# Interface mutations in a minibinder against a SymE family toxin

## The starting interface

The starting design was a 72-residue, three-helix minibinder modelled against a SymE family toxin of a type I toxin-antitoxin system from Flavobacteriales. All structures and binding effects were predicted by computation, and none was measured.

Target sequence: MCNVKLSDRDDETKLLDTRRIKVYKEILVGPNTYPHDYSSKILLMGKWVRNCGFEPDDRLTISVYKGRIVIEKEKPGTIDTKLLAREQKASEKFLKERIKQLVSPDVFKRLSFKNGEITMKK

Starting binder sequence: QQKISMREFLDELEEFEEILNRFRGGDSDDEVDEIIEEFFSEMSRAQSPRQMVRILRSFKELIREYFRRRSQ

The predicted pose of the binder on its target:
């Protein structure tokens, strides 16, 4: 692994990449939901997300407009955050949260987490 | 006996994410999108965490093979 210096002060408005992705359907399931209930799911996943400056544990601001979603890193000035990140990396809670981010809600709710292990709920 | 460690499970998920990043590449591809939709369907029907790992591994290889064929 090489040391790499990145300049965050370069022109941040320059287009780095263009991606074409698909919106997925996620069926909403519950005792009182109608069969046609669903939500839209957009996956932003892969090294290209990191290549444009989004790292794990970054907090984001998402601005929603008609036909457009803007995703930016949350501005400095929120409290926290280095202390929490250090503790979270070692925590079983961190592992559970990462798993939650990477599987669908349907899958996640079927999992039981005990003593650092995963089983299915009965 | 259907348990698996949280670290092992997360490692498989992150490797799958890395493979998608490395091979998804550029524009949307209908065949890749179909593979991904089938992956999510299979994961939602899995009966154990070990079955989920097998699905992850199987779809990782499917994606690798798909792009290997296309790199000719």
């Amino acid at each position: 692994m090489c040391n790499v210096k990145l300049s965050d002060r370069d022109d941040e408005t320059k287009l780095l990449d263009t991606r074409r992705i698909k919106v997925y359907k996620e069926i909403l399931v519950g005792p009182n939901t109608y069969p046609h209930d669903y939500s839209s799911k957009i996956l932003l996943m892969g090294k290209w997300v990191r290549n444009c400056g989004f790292e794990p544990d970054d907090r984001l601001t998402i601005s929603v407009y008609k036909g457009r979603i803007v995703i930016e890193k949350e501005k400095p000035g929120t409290i926290d955050t280095k202390l929490l990140a250090r503790e979270q990396k070692a925590s079983e809670k961190f592992l559970k949260e990462r798993i939650k981010q990477l599987v669908s809600p349907d899958v996640f709710k079927r999992l039981s987490f005990k003593n650092g292990e995963i089983t299915m709920k009965k | 006996q259907q348990k698996i460690s949280m670290r092992e499970f997360l490692d498989e998920l992150e490797e799958f994410e890395e493979i998608l990043n490395r091979f998804r590449g550029g524009d949307s591809d209908d065949e890749v999108d179909e593979i991904i939709e089938e992956f999510f369907s299979e994961m939602s029907r899995a009966q154990s965490p070990r079955q989920m790992v097998r699905i992850l591994r199987s779809f990782k290889e499917l994606i690798r093979e798909y792009f290997r064929r296309r790199s000719q």

The binder's first helix laid Met6, Phe9, Leu10 and Leu13 against a hydrophobic target surface that included Leu95, Ile99, Leu102 and Ile118. Binder Lys3 and Glu14 formed salt bridges with target Glu117 and Arg98, respectively. The second helix reached target Lys22, Tyr24, Leu43 and Arg110, while Pro49 and Met52 of the third both met target Met120. Each binder mutant was made from, and compared with, the best design so far, termed the incumbent.

## The hydrophobic face and its surroundings

For the Met6→Val/Asp33→Glu mutant, the computed verdict was a severely impaired binder. Met6 had nestled between target Leu95, Lys96, Phe113 and Gly116 through Ile118, while Asp33, in the second helix, had touched target Lys22. The mutant could not be placed reliably. Short, branched valine may have underfilled the methionine site, although the two mutations were not separated.

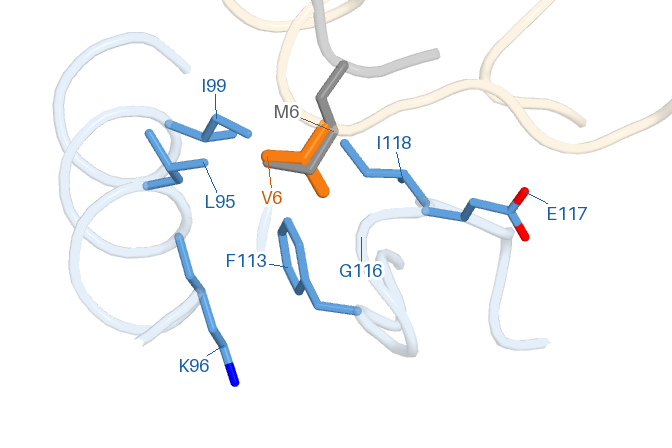
Met6→Val near target Leu95, Phe113 and Ile118, with the old side chain gray, the new one orange and target residues blue. In every panel, a dashed line is a polar contact in that particular model; the text follows the consensus of the predictions, so the two can differ.

Leu20→Met/Ser44→Val produced tighter predicted binding than the starting design and became the incumbent. Leu20, in the first helix, had touched target Met45, whereas Met20 had no consistent partner. In the second helix, Val44 kept serine's backbone hydrogen bond to target Arg110. These contacts did not explain the gain.

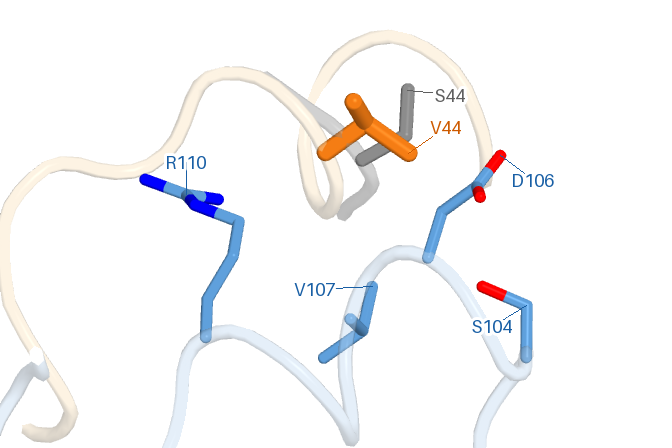
Ser44→Val beside target Asp106, Val107 and Arg110.

Bearing Phe9→Leu/Pro49→Ala, the binder was predicted to bind far less strongly. Phe9 had covered target Ile99 and Ile118, and Pro49 had rested on the target strand from Ile118 to Met120. No dependable binding mode emerged. Both replacements were smaller, suggesting a loss of hydrophobic packing around their shared partner, Ile118.

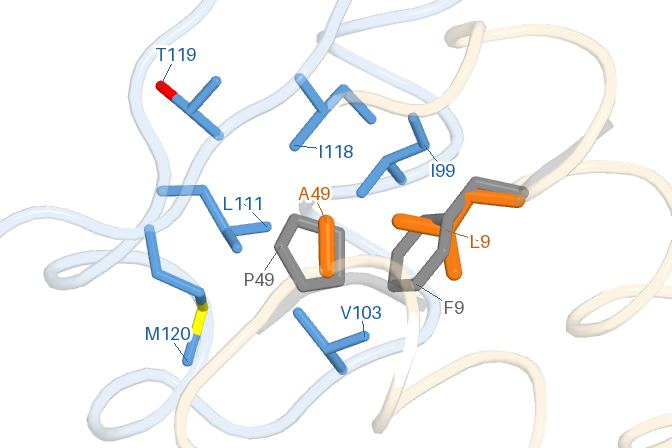
Phe9→Leu/Pro49→Ala with target Ile99, Ile118, Thr119 and Met120.

The Ile4→Gln/Arg7→Phe mutant was computed to be a much poorer binder. Ile4, in the N-terminal loop, had formed a backbone-to-backbone hydrogen bond with target Ile118, and Arg7, in the first helix, had only grazed target Leu95. Glutamine could in principle make the same bond, and the mutant's placement was uncertain, so the cause remained unresolved.

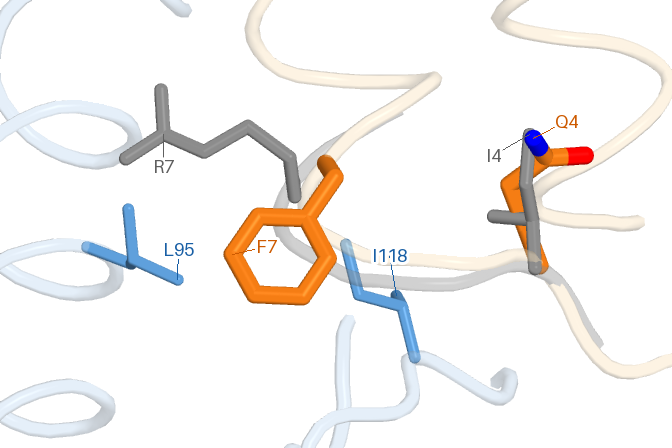
Ile4→Gln/Arg7→Phe overlaid on the incumbent's pose, near target Leu95 and Ile118.

Compared with the incumbent, Met6→Arg/Glu17→Arg gave far looser predicted binding. Met6 had occupied its largely nonpolar site, while Glu17, further along the first helix, had paired with target Arg98 and touched Leu102. The mutant yielded no trustworthy pose. Burying a charge at position 6 and facing target Arg98 with another arginine were both plausible penalties.

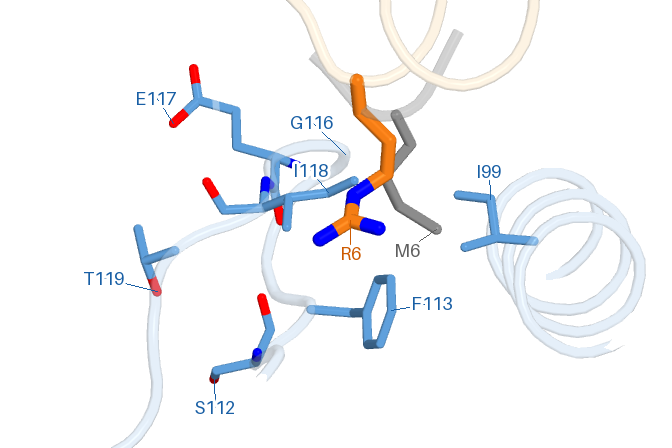
Met6→Arg overlaid on the incumbent's pose, among target Ile99, Phe113 and Ile118.

## The target helix and the loop around target Pro31

With Glu17→Asn/Asp33→Lys, the binder was expected to bind more strongly, and both mutations were carried forward. Asn17 gave up the salt bridge to target Arg98 but stayed against Leu102, which binder Glu14 now also contacted. Position 33 had no stable target contact before or after. Removing a negative charge near Glu14 may have let that residue settle better, though a contribution from Lys33 could not be excluded.

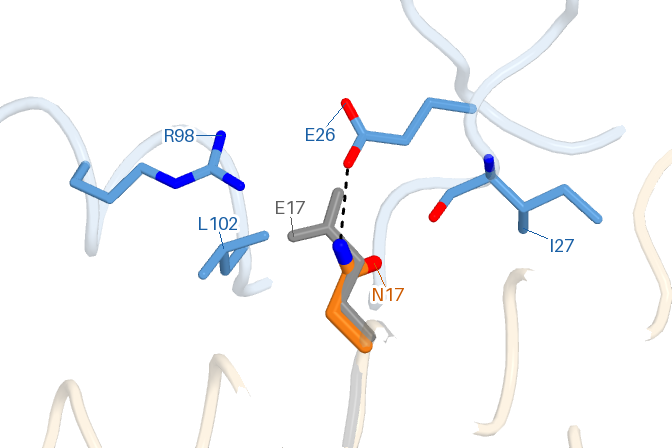
Glu17→Asn near target Arg98 and Leu102, with the previous binder overlaid on the new pose.

For Asn17→His/Glu37→Ser, the prediction was a roughly equivalent binder, and the incumbent was retained. His17 still lay against target Leu102 and added a hydrogen bond to its backbone, but binder Glu14 lost contact with that leucine. The two effects may have cancelled. Neither residue at position 37, in the second helix, engaged the target consistently.

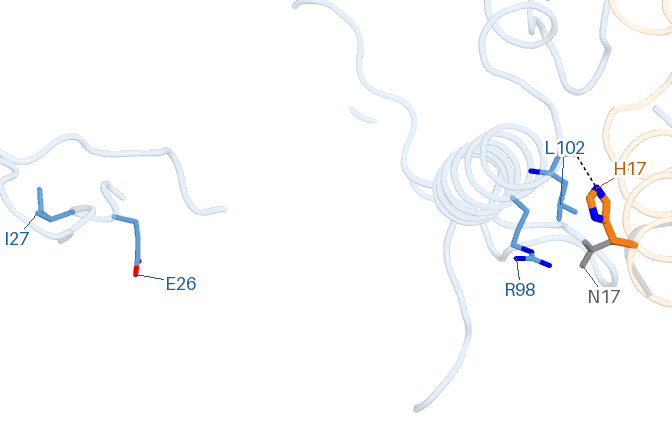
Asn17→His with target Glu26, Ile27, Arg98 and Leu102.

Leu10→Met/Pro49→Asp led to much looser modelled binding than the incumbent showed. Leu10 had sat against Leu95, Arg98 and Ile99 of the target helix, and Pro49 against target Ile118 through Met120. The new contacts could not be assigned with confidence. A carboxylate would probably be costly to desolvate beside those nonpolar strand residues, and flexible methionine may have fitted less snugly than leucine.

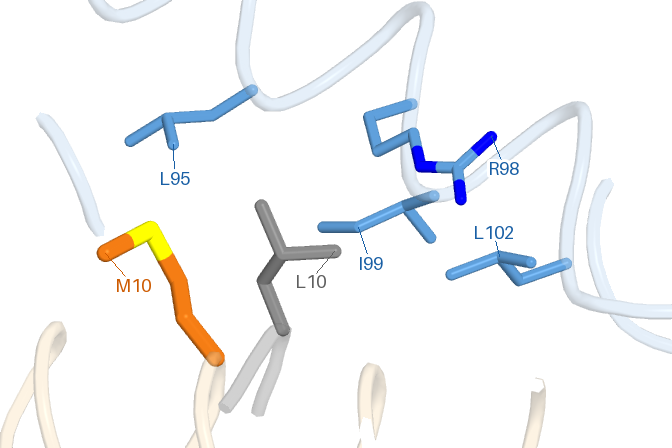
Leu10→Met overlaid on the incumbent's pose, against target Leu95, Arg98 and Ile99.

Carrying Val32→Phe/Phe40→Asp in its second helix, the binder was predicted to bind more strongly and became the incumbent. Phe40 had lain along target Val29, Gly30 and Pro31. Asp40 kept the Pro31 contact and formed a hydrogen bond to the backbone of target Asn32, suggesting that this loop suited a small polar partner. Position 32 of the binder made no persistent target contact in either form, but an indirect effect remained possible.

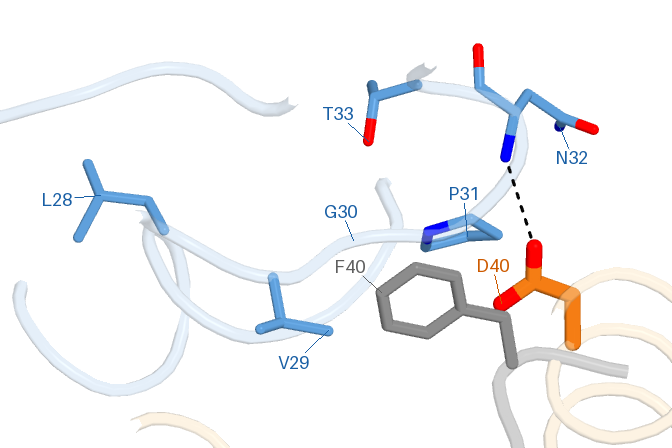
Phe40→Asp beside target Val29, Gly30, Pro31 and Asn32.

## The target strands and the Arg110 region

The computed verdict on Phe9→Leu/Arg45→Ala was an impaired binder. Phe9 had spanned target Ile99, Leu111 and Ile118, whereas leucine reached only Ile118. Binder Met43 also lost its backbone hydrogen bond to target Arg110, and binder Met52 its contact with target Leu111. Position 45, ending the second helix, merely brushed Arg110 either way, making loss of the aromatic ring the likelier cause.

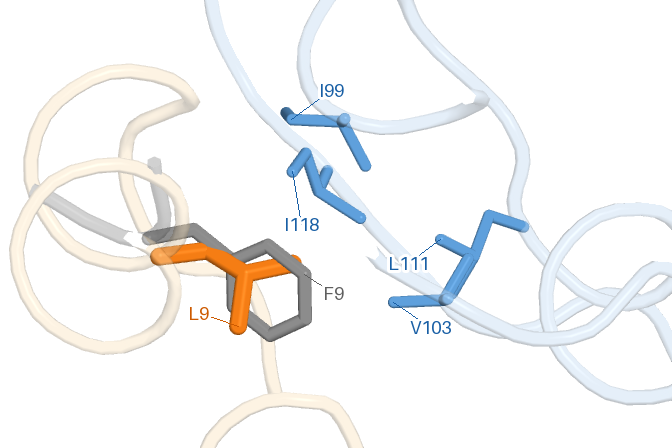
Phe9→Leu among target Ile99, Val103, Leu111 and Ile118.

Relative to the incumbent, Arg24→Lys/Pro49→Ser produced looser predicted binding. Arg24, in the loop after the first helix, had leaned on target Ile27, a contact lysine did not maintain. Ser49 touched target Ile118 and hydrogen-bonded to its backbone but no longer reached Thr119 or Met120. Binder Glu14 also parted from target Leu102. The new hydrogen bond apparently did not repay the lost packing.

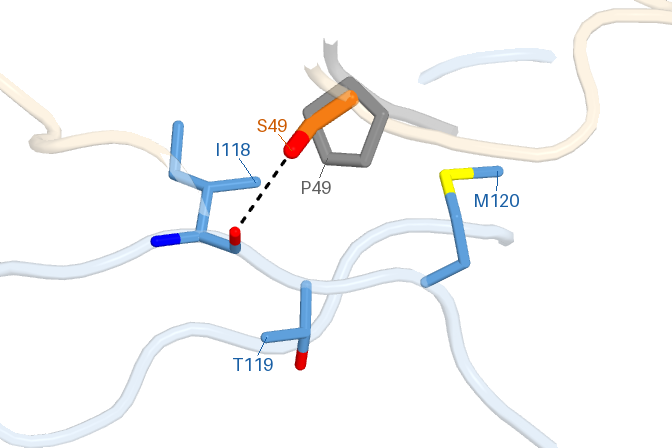
Pro49→Ser against target Ile118, Thr119 and Met120.

Bearing Phe16→Trp/Ala46→His, the binder was expected to bind less strongly. Position 16, in the first helix, had no regular target partner with either ring. His46, in the loop before the third helix, preserved the backbone hydrogen bond to target Arg110. Binder Phe9, however, exchanged target Leu111 for Val103, hinting that the added bulk had shifted the hydrophobic face.

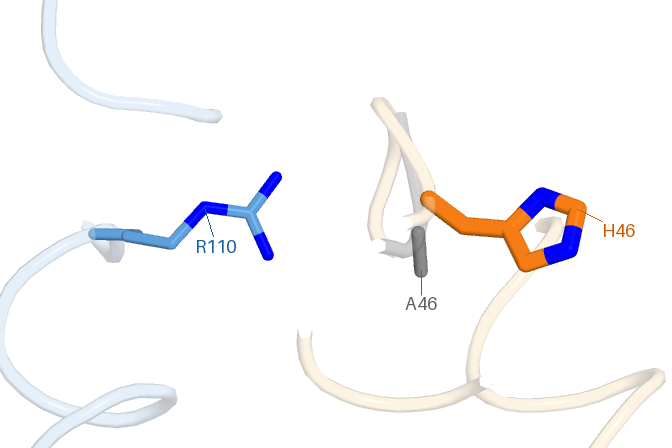
Ala46→His beside target Arg110.

## The rim around target Arg98 and Leu102

The Asn17→Asp/Met43→Arg mutant was modelled as a greatly impaired binder. Asp17 remained on target Leu102. Met43, in the second helix, had contacted target Val107 and bonded through its backbone to Arg110, whereas arginine only skimmed target Ser104 and Val107. Binder Phe9 and Met52 both lost target Leu111, and binder Glu14 lost Leu102. Either new charge could have contributed to this widespread loosening.

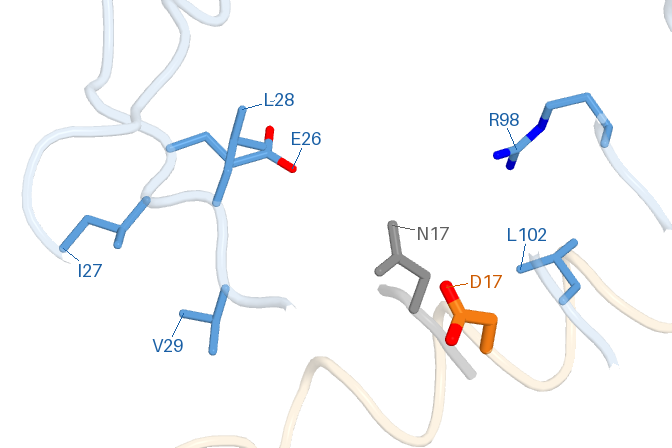
Asn17→Asp near target Glu26, Ile27, Arg98 and Leu102.

Glu14→Asn/Arg24→Glu weakened predicted binding relative to the incumbent. Shorter, neutral Asn14 lost the salt bridge to target Arg98 and made only marginal contact with it and Leu102. Glu24 did not keep arginine's contact with target Ile27, and binder Asn17 came away from Leu102. This edge of the interface seemed to depend on side-chain reach as well as charge.

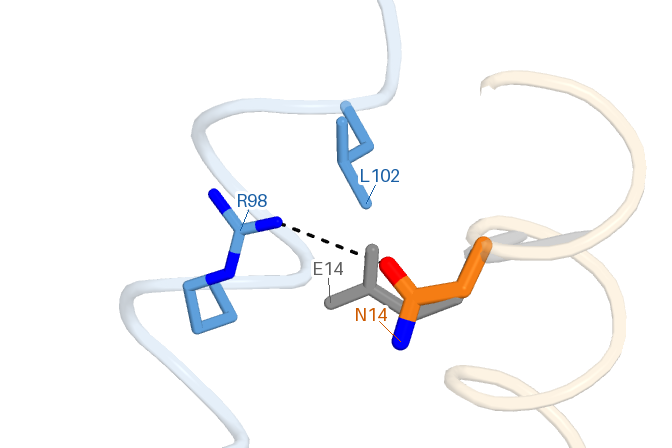
Glu14→Asn beside target Arg98 and Leu102, with the incumbent overlaid on the mutant's pose.

## The binder's N-terminal end and second-helix flank

With Lys3→Leu/Met6→Ile, the binder was computed to bind less strongly. Leu3, in the N-terminal loop, touched target Glu117 and Thr119 but could not reproduce lysine's salt bridge to Glu117. Ile6 retained the backbone hydrogen bond to target Gly116 and most of methionine's neighbors, losing Lys96. The missing charge pair, the shorter side chain or both may have been responsible.

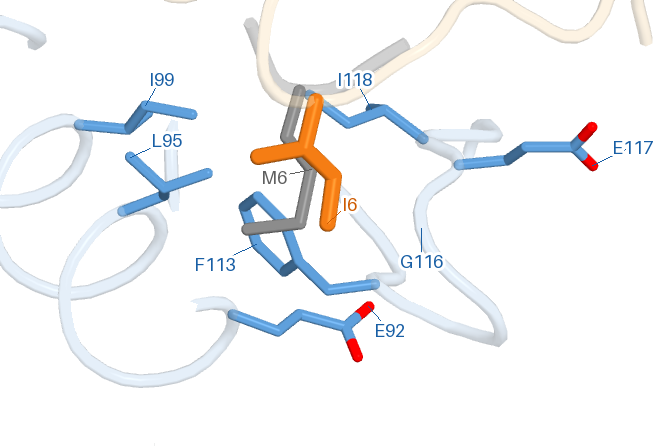
Met6→Ile among target Glu92, Leu95, Phe113 and Ile118.

For Met6→Val/Ile36→Leu, the predicted verdict was a poorer binder. Val6 kept the backbone hydrogen bond to target Gly116 but fell short of Glu92, Lys96 and Phe113. Position 36, in the second helix, only traded a glancing contact with target Tyr34 for one with Asn32. As with the earlier valine and isoleucine mutants, the result was consistent with a site suited to methionine's long, unbranched chain.

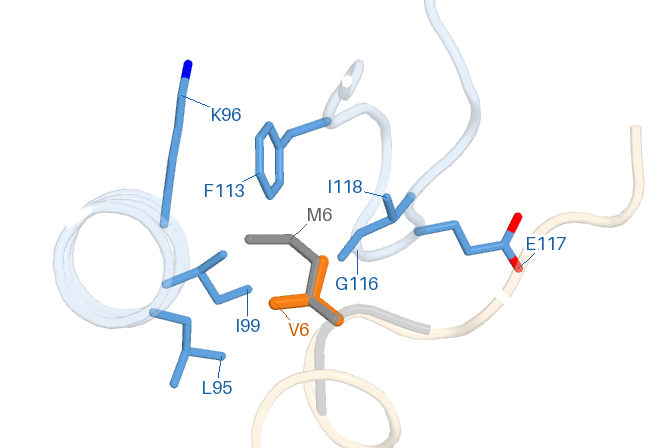
Met6→Val with target Leu95, Lys96, Phe113 and Gly116.

Ile36→Gln/Ala46→Tyr produced far looser predicted binding than the incumbent. Gln36 lost the faint contact with target Tyr34, while Tyr46 kept the backbone hydrogen bond to target Arg110. Binder Phe9 lost target Leu111, as it had in the His46 mutant. A large ring at position 46 may therefore disturb packing nearby, although these modest contact changes did not account for the size of the drop.

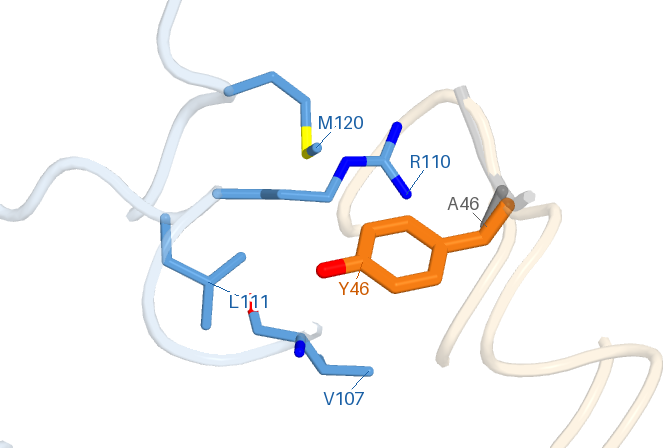
Ala46→Tyr near target Val107, Arg110, Leu111 and Met120.

## The complete interface

The best design combined Leu20→Met/Ser44→Val, Glu17→Asn/Asp33→Lys and Val32→Phe/Phe40→Asp. It was predicted to bind far better than the starting design, and its interface was modelled with confidence.

Final binder sequence: QQKISMREFLDELEEFNEIMNRFRGGDSDDEFKEIIEEFDSEMVRAQSPRQMVRILRSFKELIREYFRRRSQ

In this complex, binder Arg7 hydrogen-bonded to target Ser91, and binder Asn21, Arg24 and Lys33 rested on target Glu26, Ile27 and Tyr34, respectively.

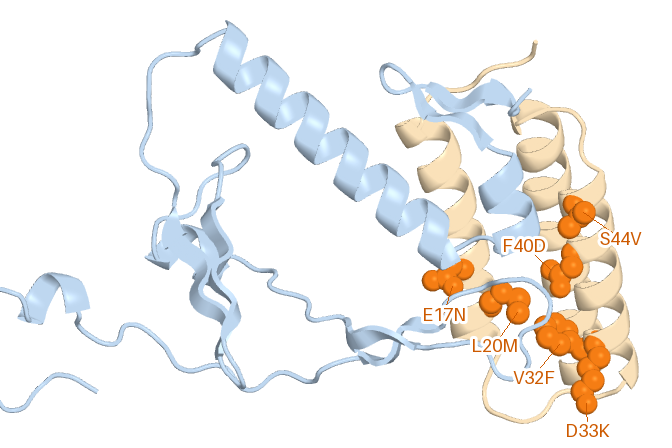
The final complex, with the target pale blue, the binder pale orange and side chains that differ from the start as orange spheres.

Because mutations came in pairs, preferences at single positions remained inferences. The predictions favored a hydrophobic binder face spanning the target's helix and strands: long, unbranched Met6 reaching target Phe113, aromatic Phe9 bridging target Ile99, Leu111 and Ile118, and Pro49 on target Ile118 through Met120. Binder Leu10, Leu13, Met43 and Met52 completed this face, flanked by backbone hydrogen bonds to target Gly116, Ile118 and Arg110.

At the rim, the predictions favored binder Lys3 and Glu14 opposite target Glu117 and Arg98, arginine at position 24, a neutral polar residue such as asparagine or histidine at 17, and a small hydrogen-bond acceptor at 40. They disfavored shortening binder residue 6 or 9, replacing Pro49, introducing charge at 6, 43 or 49, and placing a bulky ring at 46.